# Mutating an antibody Fv against an Actinopolymorpha chromosome segregation ATPase

This site asks a binder to cover hydrophobic side chains without stranding the polar groups among them. Its helices present tryptophan, leucine and alanine beside lysine and glutamate, while its loops offer threonine, glutamine and exposed backbone. The target is a chromosome segregation ATPase from Actinopolymorpha, and the sequence shown may be a single domain of it.

Target: MKAATPTGKAAVCARALAVQNSVGVLTAQDYTKVRNSQQNIAQVQKNLQSLQAVAPPEWKEQIAALSRAVSQLGKAIENLQGQATTAKAWQALGSAAEGVGKSTDNLRQSLSSTCPDLREGLAH

Starting Fv: VH: EVQLQQSGAELARPGASVKLSCKASGYTSTSDLIQWVKQRPGQGLEWIGAISLNLPYKRYIQNFKGKATLTADKSSSTAYMQLSSLASEDSAVYYCARLIAPSPNYPEEYWGQGTSVTVSS VL: DIVMTQSPASLSMAIGEKVTIRCITSTDVDGAINWYQQKPGEPPKLLISEDGILQPGVPSRFSSSGYGTDFVFTIENMLSEDVADYYCLQVRGPPATFGGGTKLEIK

Computed backbone of the complex, before any changes:
């Protein structure tokens, strides 16, 4: 067992768990706190880059899809900062949040046989 | 069909608190936004705040911070508004309204029937 | 908060006349104005959403125009069922804020 720098399956699963946990933090935090949201988005993106670096080719599309969904959620949160009740802004936020949930579940399902310890769904 | 059902009329003494409910039925969405509006007898409409049933979002107008507390229960699709430290100026009808994604076949908003709150000394 | 100045506060019109209600905002709200009708004992009803979009089931004699800070709500050919209170609401800047309302009556 490698002691200092995990590689292969262990590295993929540890980094996938970090992604899952950071998405859970992002989706549970108060969206009216824009600075906190920006910090949480940056942490998810950092964890996705880390996972991308060790992930097999068959997972790279799901990782990229989640990265795009998290970016869209960030834009929707920033836009909502200046708009309280517009149908367009609220629809965009809802769509982005749903996209993050779906992309996270797709990635988890793709990893489930390799990383059986990943939780179903995000932290509630 | 989308509906909002609000809790029944409240009669309260000054200084008390009341908790109003607004239950959404029909279509369930991850992006539901419930808005609350106050109307005193013979007066205009006053926007209080909004809360999402499913997302971590709520916002109040400055005048209602501390007066109104918005909460939501996802499992029952119900939004709540608690009014604290009731005074005579809090006597009003309180409406909830549900913001729906734009559609050519359905209105963008649906309104509850209103809940009357009467504060009497 | 964005201050909304709605005028007139009350209006008496004859059947068939054109109704004009104005809403002025203290800051630029783009096209983000909703218009509501409220009849006695009823909740408000959304007639026109932002960018002048007429809601399903609302007669075409209702319309809205304007952009930025100056908005106009129009009823062509007033009918007796149009007697109601009317409100504008800006939805651009948090928090949302209502105009003071216009009571529309038959002359």
């Amino acid at each position: 067992m490698k002691a200092a720098t995990p590689t292969g399956k262990a590295a993929v699963c540890a980094r996938a768990l970090a992604v899952q946990n950071s998405v859970g933090v992002l989706t549970a935090q108060d969206y009216t706190k824009v600075r906190n949201s920006q910090q949480n988005i940056a942490q998810v993106q950092k964890n996705l880059q880390s996972l991308q670096a060790v992930a097999p080719p068959e997972w790279k599309e799901q990782i990229a899809a989640l990265s795009r969904a998290v970016s869209q959620l960030g834009k929707a949160i920033e836009n909502l900062q200046g708009q309280a009740t517009t149908a367009k802004a609220w629809q965009a936020l809802g769509s982005a949040a749903e996209g993050v949930g779906k992309s996270t579940d797709n990635l988890r399902q793709s990893l489930s046989s390799t990383c059986p310890d990943l939780r179903e769904g995000l932290a509630h | 069909e989308v509906q909002l059902q609000q809790s029944g009329a409240e009669l309260a003494r000054p200084g008390a608190s009341v908790k109003l409910s607004c239950k959404a039925s029909g279509y369930t969405s991850t992006s539901d936004l419930i808005q609350w509006v106050k109307q005193r007898p013979g007066q205009g409409l006053e926007w209080i705040g909004a809360i999402s049933l499913n997302l971590p979002y709520k916002r109040y107008i400055q005048n209602f911070k501390g007066k109104a507390t918005l909460t939501a229960d996802k499992s029952s699709s119900t939004a709540y508004m608690q009014l604290s430290s009731l005074a005579s100026e809090d006597s009003a009808v309180y409406y909830c309204a549900r913001l729906i994604a734009p559609s050519p076949n359905y209105p963008e908003e649906y309104w509850g029937q209103g809940t009357s709150v009467t504060v009497s000394s | 908060d964005i201050v909304m100045t709605q005028s007139p506060a009350s209006l008496s019109m004859a059947i068939g006349e054109k109704v004009t209600i104005r809403c002025i905002t203290s800051t630029d709200v783009d096209g983000a104005i909703n218009w509501y009708q409220q009849k006695p004992g009823e909740p408000p009803k959304l007639l026109i959403s932002e960018d002048g979009i007429l809601q399903p089931g609302v007669p075409s004699r209702f319309s809205s125009s304007g952009y930025g800070t100056d908005f106009v709500f129009t009823i062509e050919n007033m009918l007796s069922e149009d007697v109601a209170d009317y409100y504008c609401l800006q939805v651009r800047g948090p928090p949302a804020t209502f105009g003071g309302g216009t009571k529309l009556e038959i002359k």

All structures and binding effects described here, however plausible, are computed and have not been measured. The prefixes H: and L: mark the binder's heavy and light chains, and target residues have no prefix. Numbering is sequential along each chain and follows no antibody scheme. Each design is built from, and compared with, the best one so far, called the parent.

## H:D32W

With H:D32W present, the binder's hold on the target is predicted to loosen. In the parent, this CDR-H1 aspartate only grazes W90. A second indole might seem a natural partner for W90, but the variant cannot be placed reliably on the target. The position may lack room for so large a ring, and H:D32 stays.

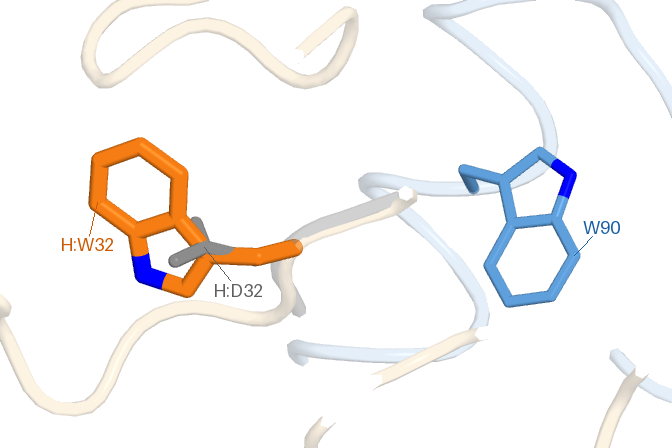
H:D32W beside target W90, with the old side chain in gray, the new one in orange and the target in blue. These views use one predicted model apiece and draw its polar contacts as dashes; some don't hold up in repeat predictions, and the text doesn't count them.

## H:P56V and L:A96I

According to the prediction, the design with H:P56V and L:A96I binds far worse than the parent. H:P56, in CDR-H2, rests against A28, Q29 and Y31 and shares a main-chain hydrogen bond with Y31. L:A96, in CDR-L3, lies just within reach of T85. Both replacements are β-branched and could distort their loops, but no dependable complex emerges, and the loss cannot be divided between them. Neither is kept.

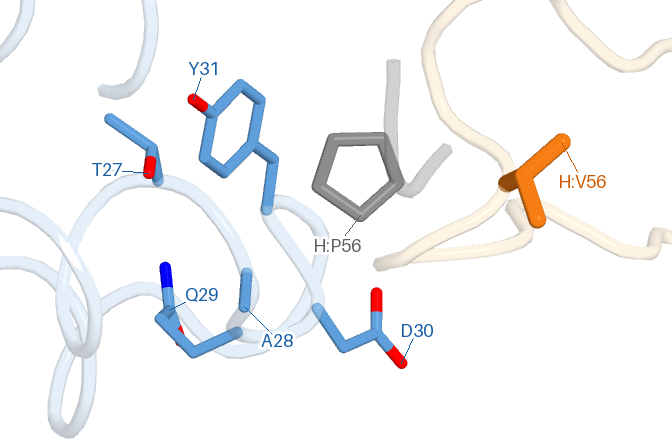
H:P56V laid onto the parent's pose, with target T27, A28, Q29, D30 and Y31.

## H:P56N

In the event of H:P56N, affinity is expected to decrease. Asparagine offers a polar amide where the proline ring meets A28, Q29 and Y31, but the binding mode is too uncertain to show any new hydrogen bond. Proline also restricts the backbone, so its removal may let the loop drift. The parent is retained.

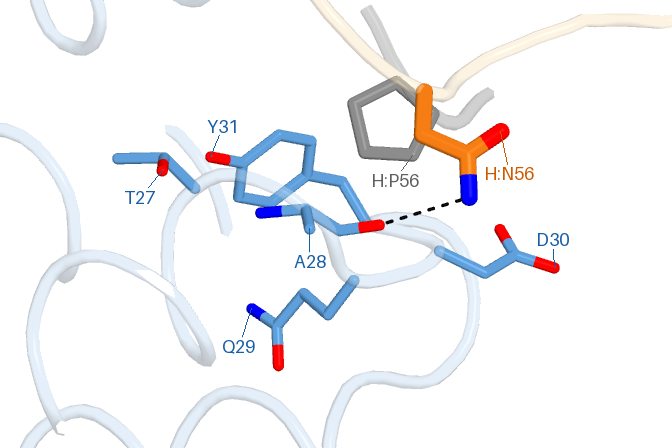
H:P56N beside the target segment from T27 to Y31.

## H:P56L

Predicted affinity after H:P56L is reduced. Leucine keeps the position nonpolar and offers more surface to A28, Q29 and Y31, yet the variant has no well-defined bound arrangement. Hydrophobicity alone apparently cannot replace the ring, and the mutation is dropped.

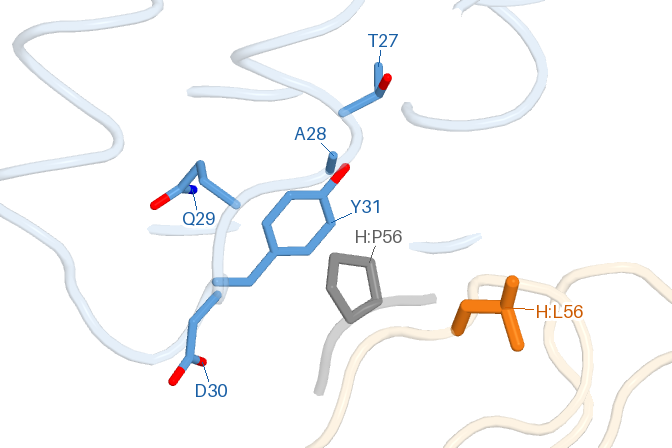
H:P56L superposed on the parent's pose, with target residues T27 to Y31.

## H:P56A

Modelled binding after H:P56A is worse than that of the parent, and the new contacts are again unresolved. Alanine is unlikely to crowd Y31 or its neighbours, so excess bulk cannot be the common explanation. Small, large and polar replacements all fall short, which suggests that proline's ring shapes the loop for both packing and the main-chain hydrogen bond. H:P56 remains.

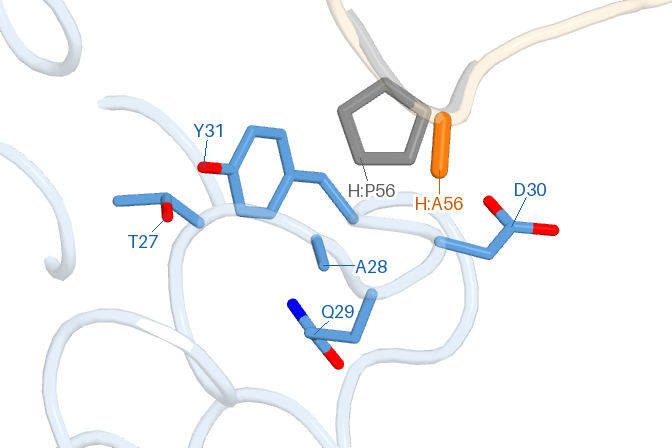
H:P56A with target T27, A28, Q29, D30 and Y31.

## H:Y57G

Once H:Y57G is introduced, the binder's grip is predicted to weaken. The parent's CDR-H2 tyrosine lies against T32, L80 and W90, bridging three stretches of the target sequence. The variant yields no trustworthy geometry, but glycine presumably leaves that space empty and makes the loop more flexible. The tyrosine is kept.

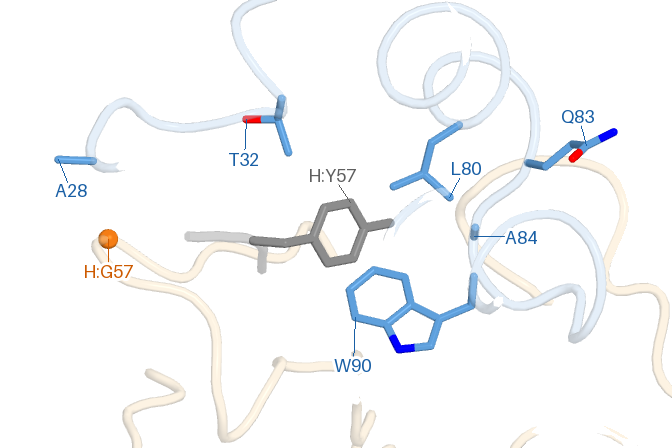
H:Y57G laid onto the parent's pose, with target residues including T32, L80 and W90.

## H:S31G and L:A96E

The prediction has the design with H:S31G and L:A96E binding less well than the parent. H:S31, in CDR-H1, is linked to W90 by a backbone hydrogen bond, and L:A96 brushes T85. Glycine may loosen the first loop, while glutamate may bring an unpaired charge into a confined space. Without a reliable complex or either single mutant, these possibilities cannot be separated. Both mutations are discarded.

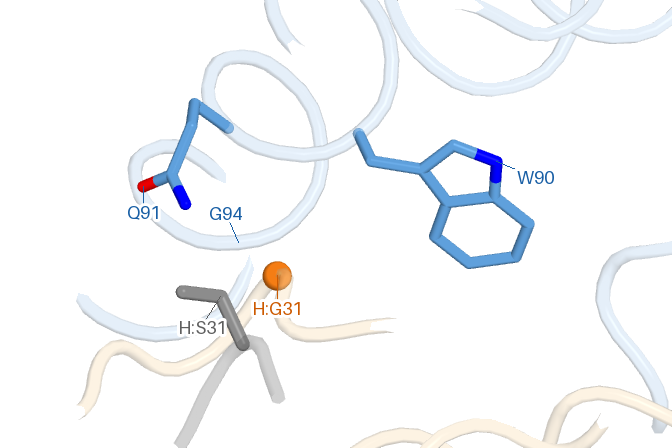
H:S31G near target W90, Q91 and G94.

## H:T30F

With H:T30F, affinity is expected to fall. This CDR-H1 threonine makes only glancing contact with G94 and E98. Helical surface at a glycine can accommodate a flat ring, but phenylalanine has no hydroxyl to offer the nearby carboxylate and may be too large. Its placement is uncertain, and the starting Fv remains the parent.

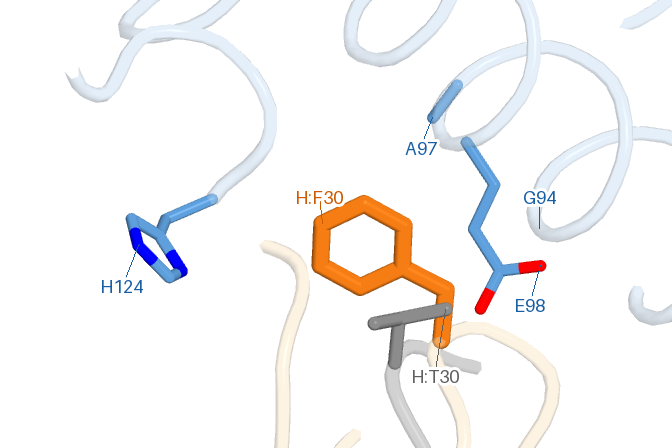
H:T30F with target G94, A97, E98 and H124.

## H:S29Y and L:P95Y

Computed affinity after H:S29Y and L:P95Y is improved. Neither position, in CDR-H1 and CDR-L3 respectively, touches the target consistently before or after mutation, so direct contacts do not explain the gain. The tyrosines might support neighbouring loop residues that do, although neither can be credited individually. Both are carried into the new parent.

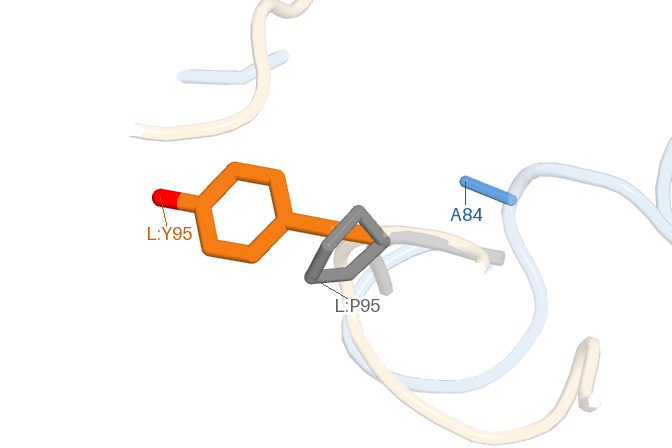
L:P95Y with target A84.

## H:E108L

Predicted binding after H:E108L is better than that of the parent. The CDR-H3 glutamate sits against A87, whereas the leucine has no persistent contact with the target. Elsewhere, H:P104 now meets Q91, H:P107 meets A87, and L:E50 forms a hydrogen bond to the A87 backbone. Packing is lost between H:S31 and W90, H:R59 and T32, and H:P102 and A87.

A carboxylate is a poor neighbour for an alanine methyl group. Removing it may lower the cost of shedding water and let the loops resettle around A87. H:L108 is carried forward.

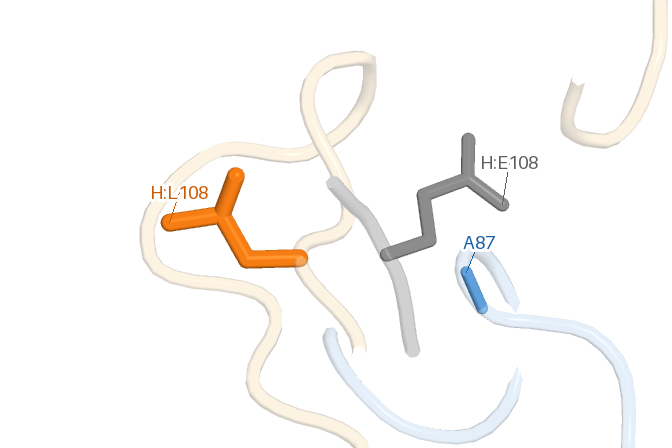
H:E108L with target A87.

## H:S52N

When H:S52N is present, the binder's hold is predicted to loosen sharply. Both serine and asparagine at this CDR-H2 position contact W90, and H:R59 even gains packing with T32 and a hydrogen bond to Q81. These contacts do not account for the loss. One possibility is that the larger amide is cramped or left without a polar partner beside the indole. The serine stays.

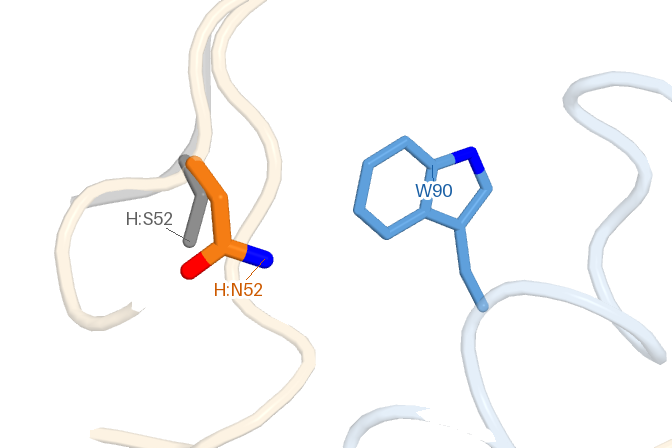
H:S52N beside target W90.

## H:P102I

According to the prediction, the H:P102I variant binds better than the parent. This CDR-H3 proline has no lasting target contact in the parent, and isoleucine only skims Q91. However, H:A101 now reaches W90, and L:V91 gains a main-chain hydrogen bond with A84. The benefit may therefore be indirect, with release of the proline constraint allowing a closer fit. This design becomes the parent.

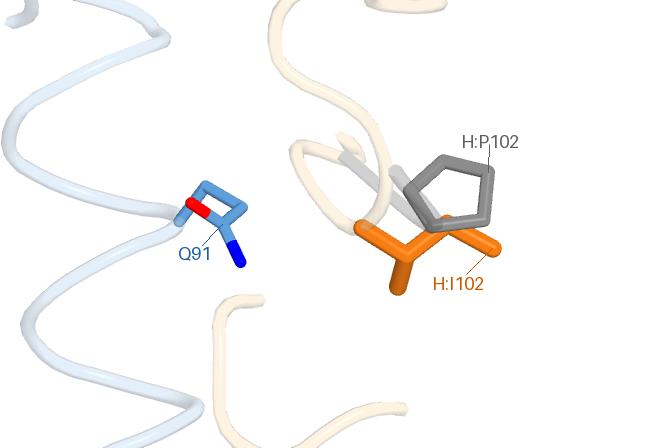
H:P102I with target Q91.

## H:L99R and L:D51G

With H:L99R and L:D51G together, affinity is expected to drop steeply. In the parent, H:L99 of CDR-H3 lightly contacts T85 and A87, and L:D51 of CDR-L2 forms a salt bridge with K88. Arginine brings a long, charged side chain toward an uncharged patch, while glycine removes the lysine's partner. Either or both could be responsible, and the variant gives no reliable complex to inspect. Neither is adopted.

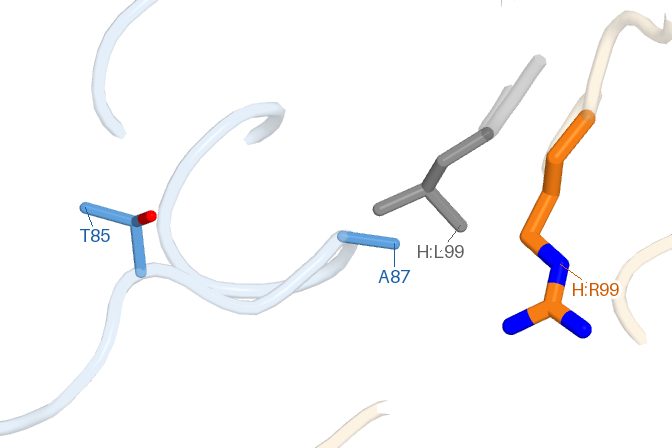
H:L99R with target T85 and A87.

## H:T30S and H:I102T

Modelled affinity after H:T30S and H:I102T is reduced. In this parent, H:T30 lies against G94 and E98 and hydrogen-bonds to E98, whereas serine keeps only the G94 contact. H:T102 grazes Q91 much as isoleucine does. L:V91 exchanges its main-chain hydrogen bond with A84 for one with T86, and L:R92 gains contact with Q83.

The methyl group of H:T30 may help orient its hydroxyl toward E98, but the accompanying mutation could also contribute to the loss. The parent is retained.

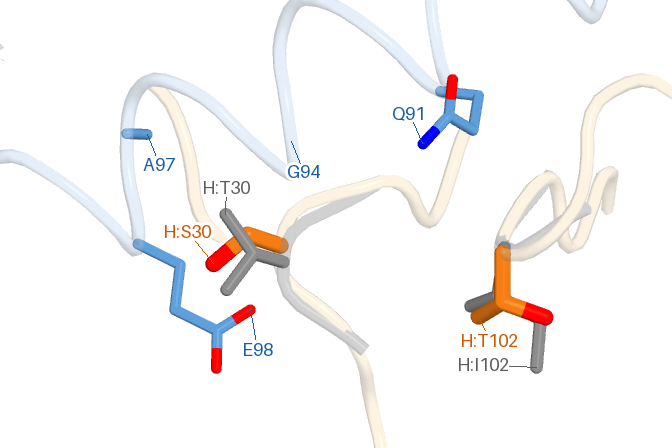
H:T30S and H:I102T with target Q91, G94, A97 and E98.

## The resulting Fv and what the predictions favor

The best design carries H:S29Y, H:P102I, H:E108L and L:P95Y. It is predicted to bind far better than the starting Fv, and its interface is modelled with confidence.

Final Fv: VH: EVQLQQSGAELARPGASVKLSCKASGYTYTSDLIQWVKQRPGQGLEWIGAISLNLPYKRYIQNFKGKATLTADKSSSTAYMQLSSLASEDSAVYYCARLIAISPNYPLEYWGQGTSVTVSS VL: DIVMTQSPASLSMAIGEKVTIRCITSTDVDGAINWYQQKPGEPPKLLISEDGILQPGVPSRFSSSGYGTDFVFTIENMLSEDVADYYCLQVRGPYATFGGGTKLEIK

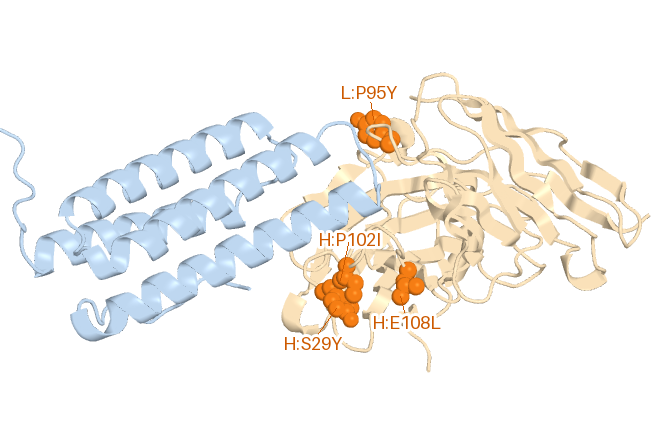
The final complex, with the target in pale blue, the binder in pale orange and side chains that differ from the start as orange spheres.

The predictions favor a close-fitting enclosure for W90, made of nonpolar H:L33 and H:A101, a small serine at H:S52 and an aromatic ring at H:Y57. Alongside it, aliphatic H:L55 covers Y31, L93 and A97, and the rigid H:P56 is preferred to every replacement tried.

Polar groups around this core have specific partners. The hydroxyl of H:T30 pairs with E98, acidic L:D51 with K88, and L:E50 with the A87 backbone. L:V91 and L:G93 hold the loop around A84 through main-chain hydrogen bonds, while H:Q35 contacts T85. In CDR-H3, the nonpolar rings of H:P104 and H:P107 cover Q91 and A87.

The predicted gains come from new side chains that make little or no target contact: the two tyrosines as a pair, and the aliphatic H:I102 and H:L108. The predictions disfavor enlarging H:S52 to asparagine, replacing H:P56, stripping H:Y57 of its ring, or placing bulky aromatics at H:T30 or H:D32. On the weaker evidence of paired mutations, they also argue against new charges near T85 and A87, removal of the K88 salt bridge, and loss of the hydrogen bond to E98.